# Tuning a nanobody against a bacterial cold-shock domain

The starting design is a nanobody with no well-defined position on its target, a bacterial cold-shock domain (CSD) protein. All structures and binding effects here are computed, not measured.

Target: MKGTVELFNEAKGFGFIKPDEGEKHLIVQRGNIIAPSHSLIEGQRVEFEIIQGEKGLEAVKVNIL

Starting nanobody: QVQLQESGGGLVQPGGSLTLSCAASGYTPGIFRMGWFRQAPGKENEGVAAIYIRSGKTTYADSVKGRFTISRDNAKDTVYLRMNSLKPEDTAIYYCASKVYDESLFEINDYWGQGTQVTVSS

Computed backbone of the complex, before any changes:
Amino acid sequence: MKGTVELFNEAKGFGFIKPDEGEKHLIVQRGNIIAPSHSLIEGQRVEFEIIQGEKGLEAVKVNIL
Amino acid sequence: QVQLQESGGGLVQPGGSLTLSCAASGYTPGIFRMGWFRQAPGKENEGVAAIYIRSGKTTYADSVKGRFTISRDNAKDTVYLRMNSLKPEDTAIYYCASKVYDESLFEINDYWGQGTQVTVSS
């Protein structure tokens, strides 16, 4: 699934992704980012999988496109 | 709470230019994205342009790419939409919108302005 990074709090290691379809936003945690920096920039295009997490829907296996 | 106030709408001839402003007030530190939507009579809302506050990254609808530019004032919580080469199909009510992260509630909320009319007609 593809989407756009809405925000990423570098200090706290989490952010939100807006999927292209269906969902308002997904939580993304640093540990689920597949990139050398383990970080995201607001407005980046990403590809990911969705799982049900404790604080709502989460994006995992997040790749920067 | 965030309040958004649009200004700068009006009547303009085809090929003309217009700049819209949107001033944000209230809990502005939580704003992470601002942008513009438009609604023409009989049509659904269309996202026009947006800017991410921290990165400065912008997005545009295909229909306005190359003609419209979104920017923001670094010293103020204000975004602008510079509209060039205006066409009759750009006629719409233009709404400012913001996305706000509320850390205490762990929520993302949307706030909307009241809209400003842009009419492109000879």

Numbering is sequential along each chain, with no antibody scheme. Each variant is compared with the template, meaning the best design so far. Swaps always refer to the binder.

## The CDR1 and CDR2 loops

With Y52P, predicted affinity worsens. Neither version settles into a pose, so contacts cannot explain it, though proline may strain the CDR2 backbone.

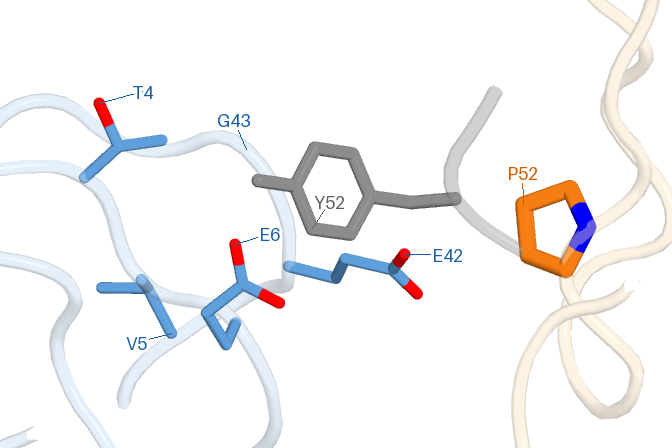
Y52P near target Glu6, Glu42 and Gly43, with the old side chain gray, the new one orange and target residues blue. In every panel, a dashed line is a polar contact in that particular model; the text follows the consensus of the predictions, so the two can differ.

F32P+S55Y is a weaker predicted binder than the template. CDR1 loses an aromatic ring and CDR2 gains one, but the pose stays uncertain and neither swap can be singled out.

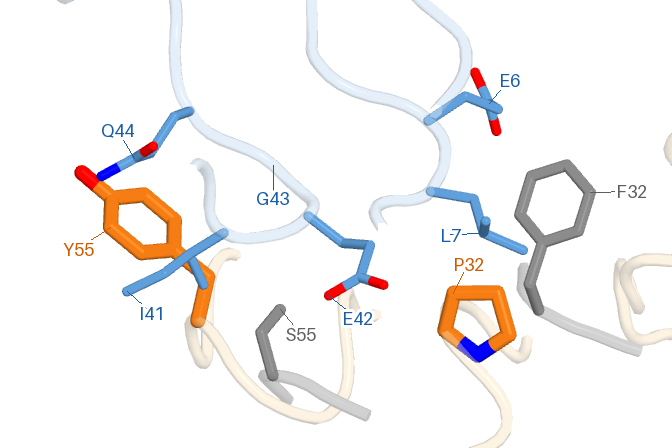
F32P+S55Y with target residues including Glu6, Leu7 and Glu42.

F32E+Y52V is a predicted regression from the template. It trades aromatic rings for an acid and a small branched side chain, possibly giving up packing surface, though again there is no reliable pose.

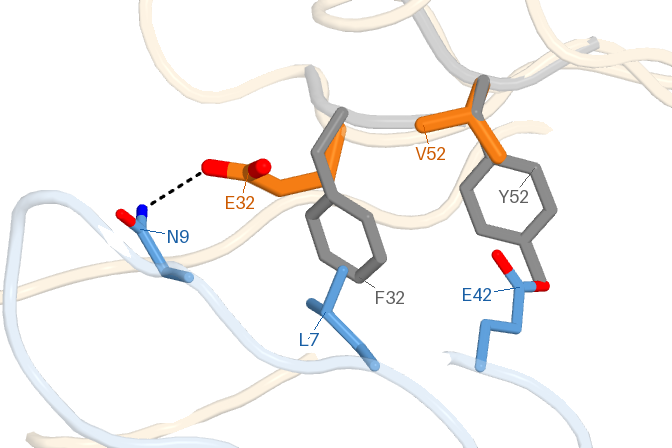
F32E+Y52V with target Leu7, Asn9 and Glu42, the old binder overlaid on the new pose.

Following R33I+R54F, modelled affinity decreases. Hydrophobic residues replace positive charges in CDR1 and CDR2. Those charges might suit acidic target residues, but the placement is too uncertain to say.

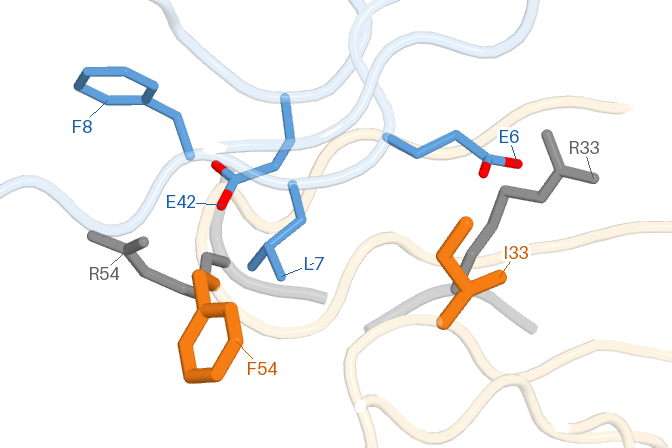
R33I+R54F with target Glu6, Leu7, Phe8 and Glu42.

I53V leaves predicted binding about where it is. This small trim in CDR2 does not resolve the pose, and the starting design remains the template.

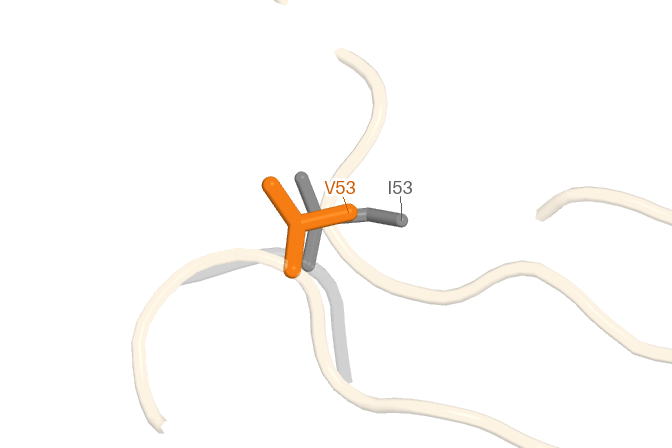
I53V, with no target residue close enough to draw.

With K57I, the nanobody is expected to bind more strongly. A defined pose appears, with CDR2's Ile57 against target Gly43. A compact hydrophobic side chain plausibly settles beside glycine more easily than a flexible, charged lysine. This variant becomes the template.

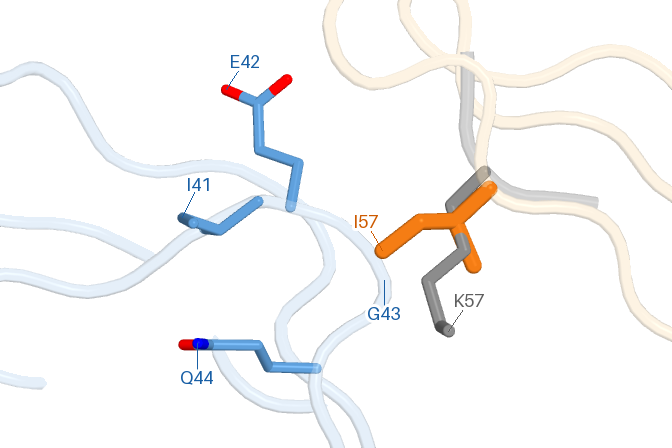
K57I with target Ile41, Glu42, Gly43 and Gln44.

## The target's glutamates and aromatic face

For R54K+Y101N, predicted affinity worsens. In the template, binder Arg54 forms a salt bridge with target Glu42, while Tyr101 in CDR3 rests on target Leu7 and Phe16. Lysine keeps the charge with fewer hydrogen-bonding options, and asparagine lacks the ring. The pose becomes uncertain, and either swap could be responsible.

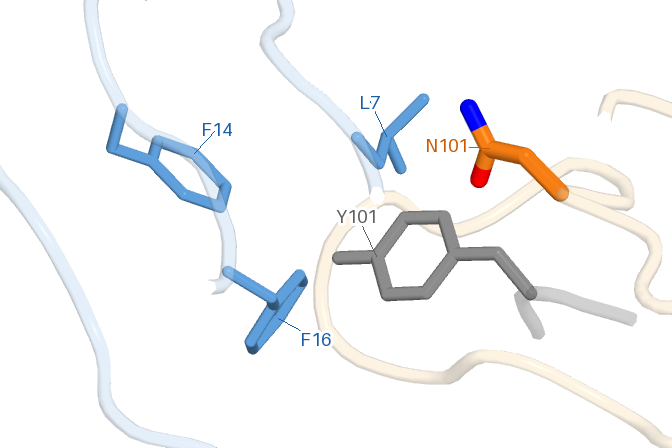
The Y101N swap with target Leu7, Phe14 and Phe16.

R54S alone is a far weaker predicted binder, also without a reliable pose. Serine is too short to take over the link to target Glu42 and has no charge, which suggests that Arg54 helps anchor CDR2.

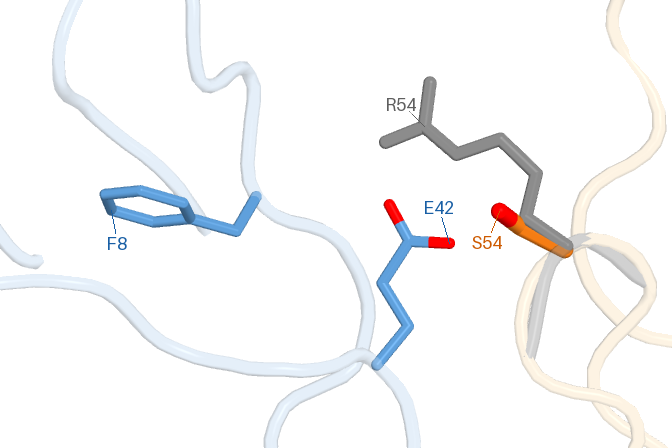
R54S with target Phe8 and Glu42, the variant overlaid on the earlier design's pose.

Y52L+I53V+F106M shows essentially no predicted change from the template. Binder Tyr52 lies against target Thr4, Glu6, Glu42 and Gly43 and hydrogen-bonds to Glu6, whereas leucine keeps only the packing on the glutamates. Position 53 makes no lasting contact either way.

In CDR3, Phe106 touches target Phe14, Phe16 and Ile27, while Met106 touches Phe14, Gln29 and Lys55. Binder Phe32 shifts from target Glu6 to His25, and Ile57 leaves Gly43. Gains and losses apparently cancel.

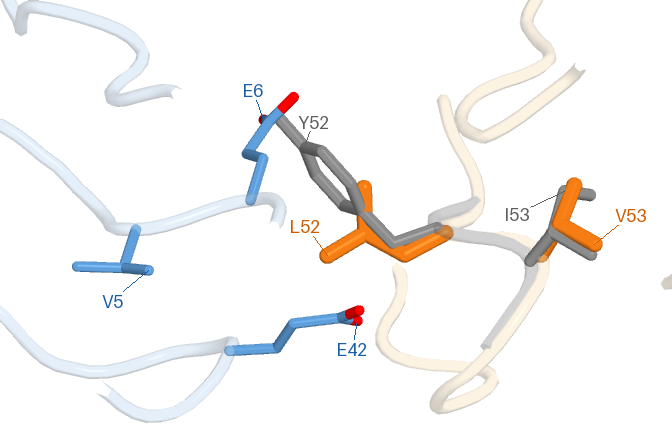
The Y52L and I53V swaps with target Val5, Glu6 and Glu42, the old binder overlaid on the new pose.

Following R33K+Y52L, modelled affinity is roughly maintained. Lys33 keeps arginine's salt bridge to target Glu6 and adds packing there, but sits near the like charge of target Lys18. Leu52 again gives up tyrosine's hydrogen bond, while binder Ser55 trades its bond to the backbone of target Glu42 for other contacts with that residue. The K57I design stays the template.

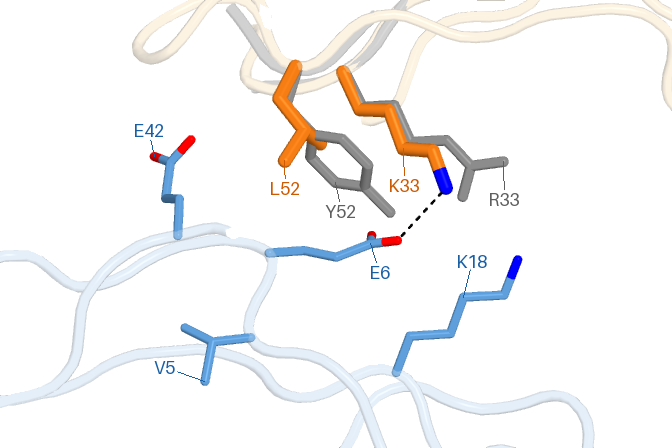
R33K+Y52L with target Val5, Glu6, Lys18 and Glu42, the old binder overlaid on the new pose.

Y52L+L105T+F106M strengthens predicted binding by a large margin. Leu52 again packs against target Glu6 and Glu42. Thr105 just grazes target Lys55, where leucine has no lasting contact. Met106 spans target Phe14, Ile27, Gln29 and Lys55, and binder Phe32 moves onto Phe16 and His25, although Arg33 now lies near target Lys18.

Flexible methionine may fit this patch well while leaving Phe16 to the binder's Phe32. Yet Y52L and F106M give no gain alongside I53V. That points to L105T or the retained Ile53, but neither is isolated, and threonine's faint contact explains little. All three swaps enter the template.

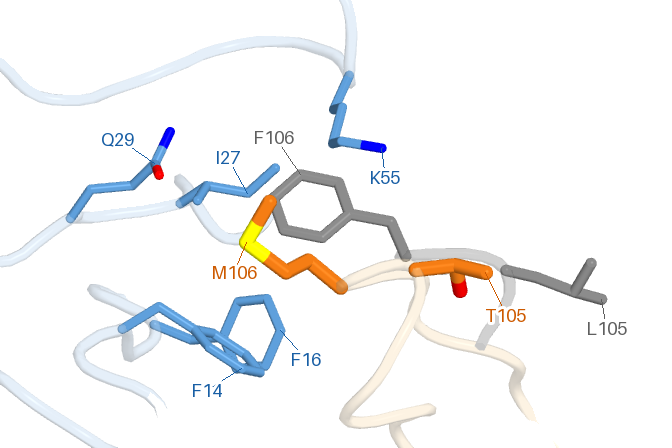
The L105T and F106M swaps with target Phe14, Phe16, Ile27, Gln29 and Lys55, the old binder overlaid on the new pose.

With F32N+R54Q+I108F, the nanobody is expected to bind far less strongly. In the template, Phe32 covers target Leu7, Phe16 and His25, and Ile108 shares Phe16 and His25. Arg54 touches target Leu7, hydrogen-bonds to the Phe8 backbone and pairs with Glu42. The variant has no dependable pose. A lost ring, a lost charge or crowding at 108 could each contribute.

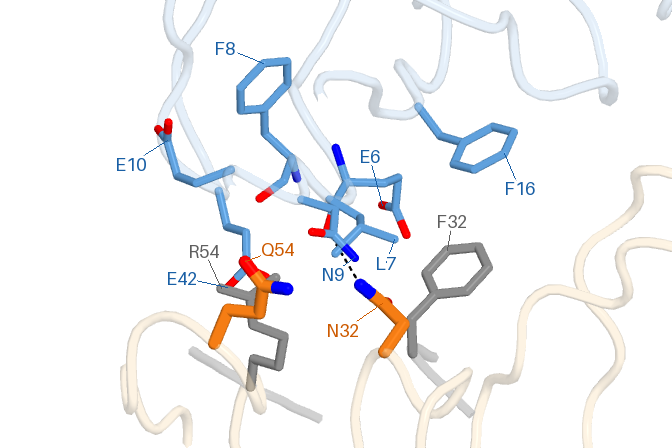
The F32N and R54Q swaps with target residues including Leu7, Phe8, Phe16 and Glu42.

## The rim and the contacts beside it

For S104A+E107R, predicted affinity worsens sharply. Neither CDR3 position holds a target contact before or after, but binder Tyr101 loses its hydrogen bond to target Asn9. Removing a hydroxyl and reversing a charge may disturb the loop, though the contacts hardly account for so large a drop.

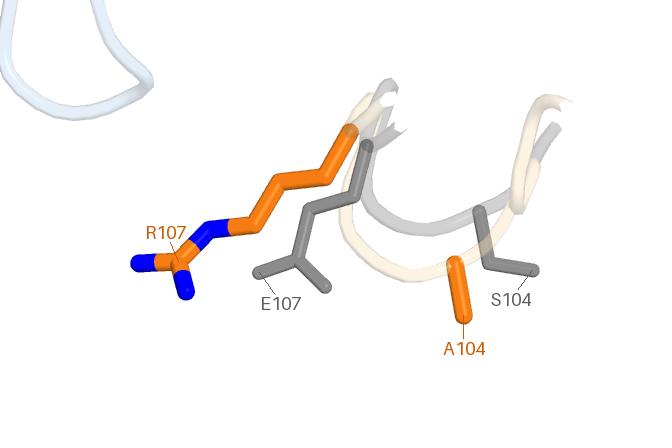
S104A+E107R, with no target residue close enough to draw.

P29S is about as effective a predicted binder as the template. This CDR1 position stays clear of the target with either residue, so proline's rigidity seems dispensable here. The swap is not kept.

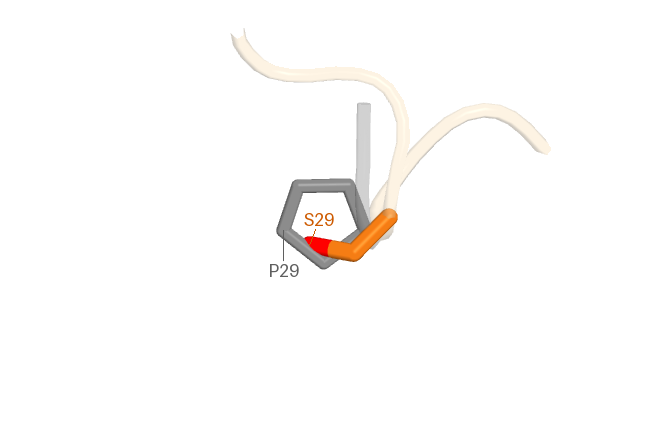
P29S, with no target residue close enough to draw.

S55T is a large predicted regression. Binder Ser55 nestles against target Glu42, with hydrogen bonds that include a backbone one. Threonine keeps the hydroxyl, yet the pose becomes uncertain. Its extra methyl probably crowds the site or changes the local backbone preference.

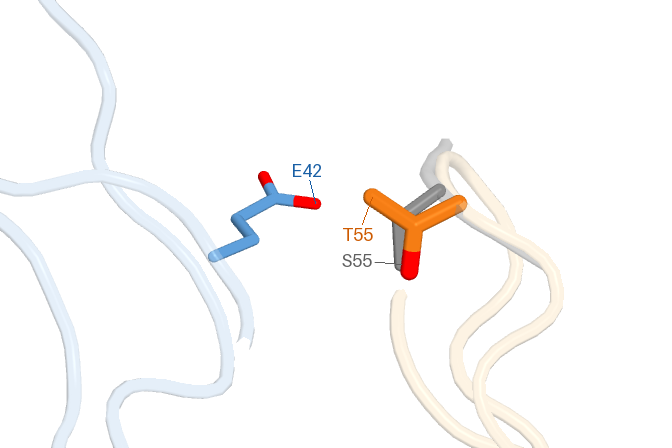
S55T with target Glu42.

Following R33K+N109S, modelled affinity increases. Arg33 pairs with target Glu6 but also presses against the positive Lys18. Lys33 keeps the salt bridge, packs on Glu6 and avoids Lys18. Position 109 in CDR3 has no lasting contact either way, while binder Phe32 leaves target His25 and Met106 leaves Lys55.

Relief of repulsion is a plausible reason. It fits the neutral R33K+Y52L result, where lysine stays near Lys18, but N109S may contribute too. Both swaps enter the template.

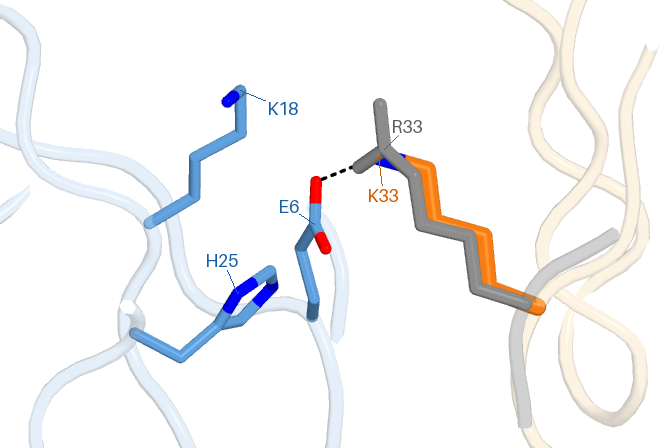
The R33K swap with target Glu6, Lys18 and His25.

R54Y+I57L+I108V weakens predicted binding greatly. Tyr54 leans on target Leu7 but loses arginine's hydrogen bond to the Phe8 backbone, the only steady contact Arg54 makes in this template. Leu57 still touches target Glu42, and Val108 still touches Phe16 and His25.

Elsewhere, binder Phe32 slips from target Phe16 to His25 and Tyr101 loses its bond to Asn9. A new salt bridge between binder Glu103 and target Lys12 evidently does not compensate. Position 54 is a likely cause, given R54S, but the swaps are not separated.

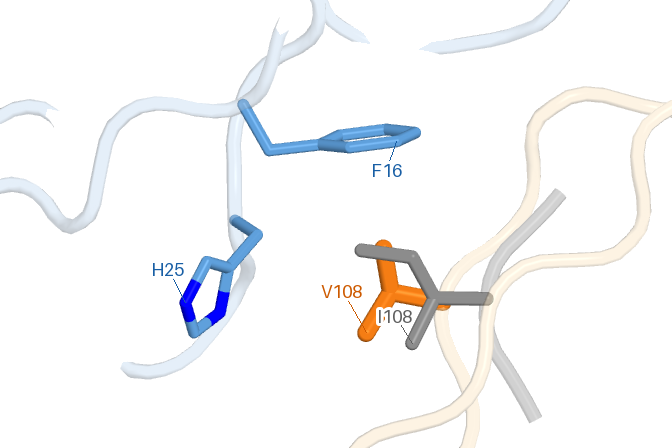
The I108V swap with target Phe16 and His25.

## The whole interface

The best design carries R33K+Y52L+K57I+L105T+F106M+N109S. It has a confidently modelled interface and is predicted to bind far better than the start.

Final nanobody: QVQLQESGGGLVQPGGSLTLSCAASGYTPGIFKMGWFRQAPGKENEGVAAILIRSGITTYADSVKGRFTISRDNAKDTVYLRMNSLKPEDTAIYYCASKVYDESTMEISDYWGQGTQVTVSS

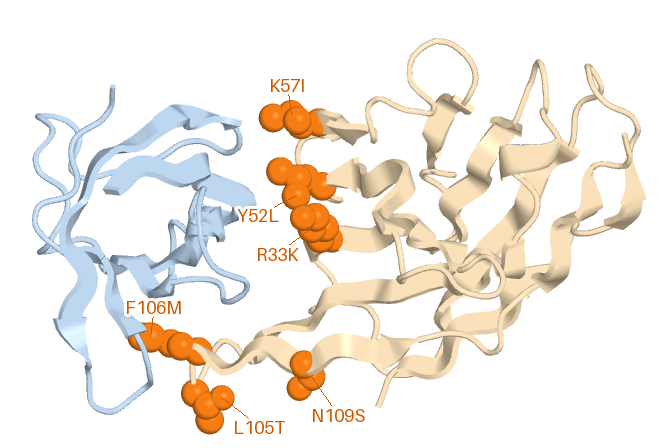
The final complex, with the target pale blue, the binder pale orange and side chains that differ from the start as orange spheres.

The predictions favor hydrophobic coverage of the target's strands. Binder Phe32 and Tyr101 put aromatic rings on Leu7 and Phe16, with Tyr101 also touching Phe14 and hydrogen-bonding to Asn9. Flexible Met106 lies across Phe14, Ile27 and Gln29, and branched Ile108 covers Phe16 and His25. Binder Lys99 and Glu103 rest against the target's loop residues His25 and Lys12, respectively.

Around the target's glutamates, they favor a positive residue at binder 33 that reaches Glu6 while clearing Lys18. Aliphatic side chains at 52 and 57 and a small serine at 55 surround Glu42. Position 54 does best as arginine, which bonds to the backbone of target Phe8.

They argue against replacing Arg54 or enlarging Ser55, since every variant that does so fares worse. Less firmly, because these swaps come in combinations, they discourage removing the rings at 32 and 101 or altering Ser104 and Glu107, even though the latter pair makes no steady contact with the target.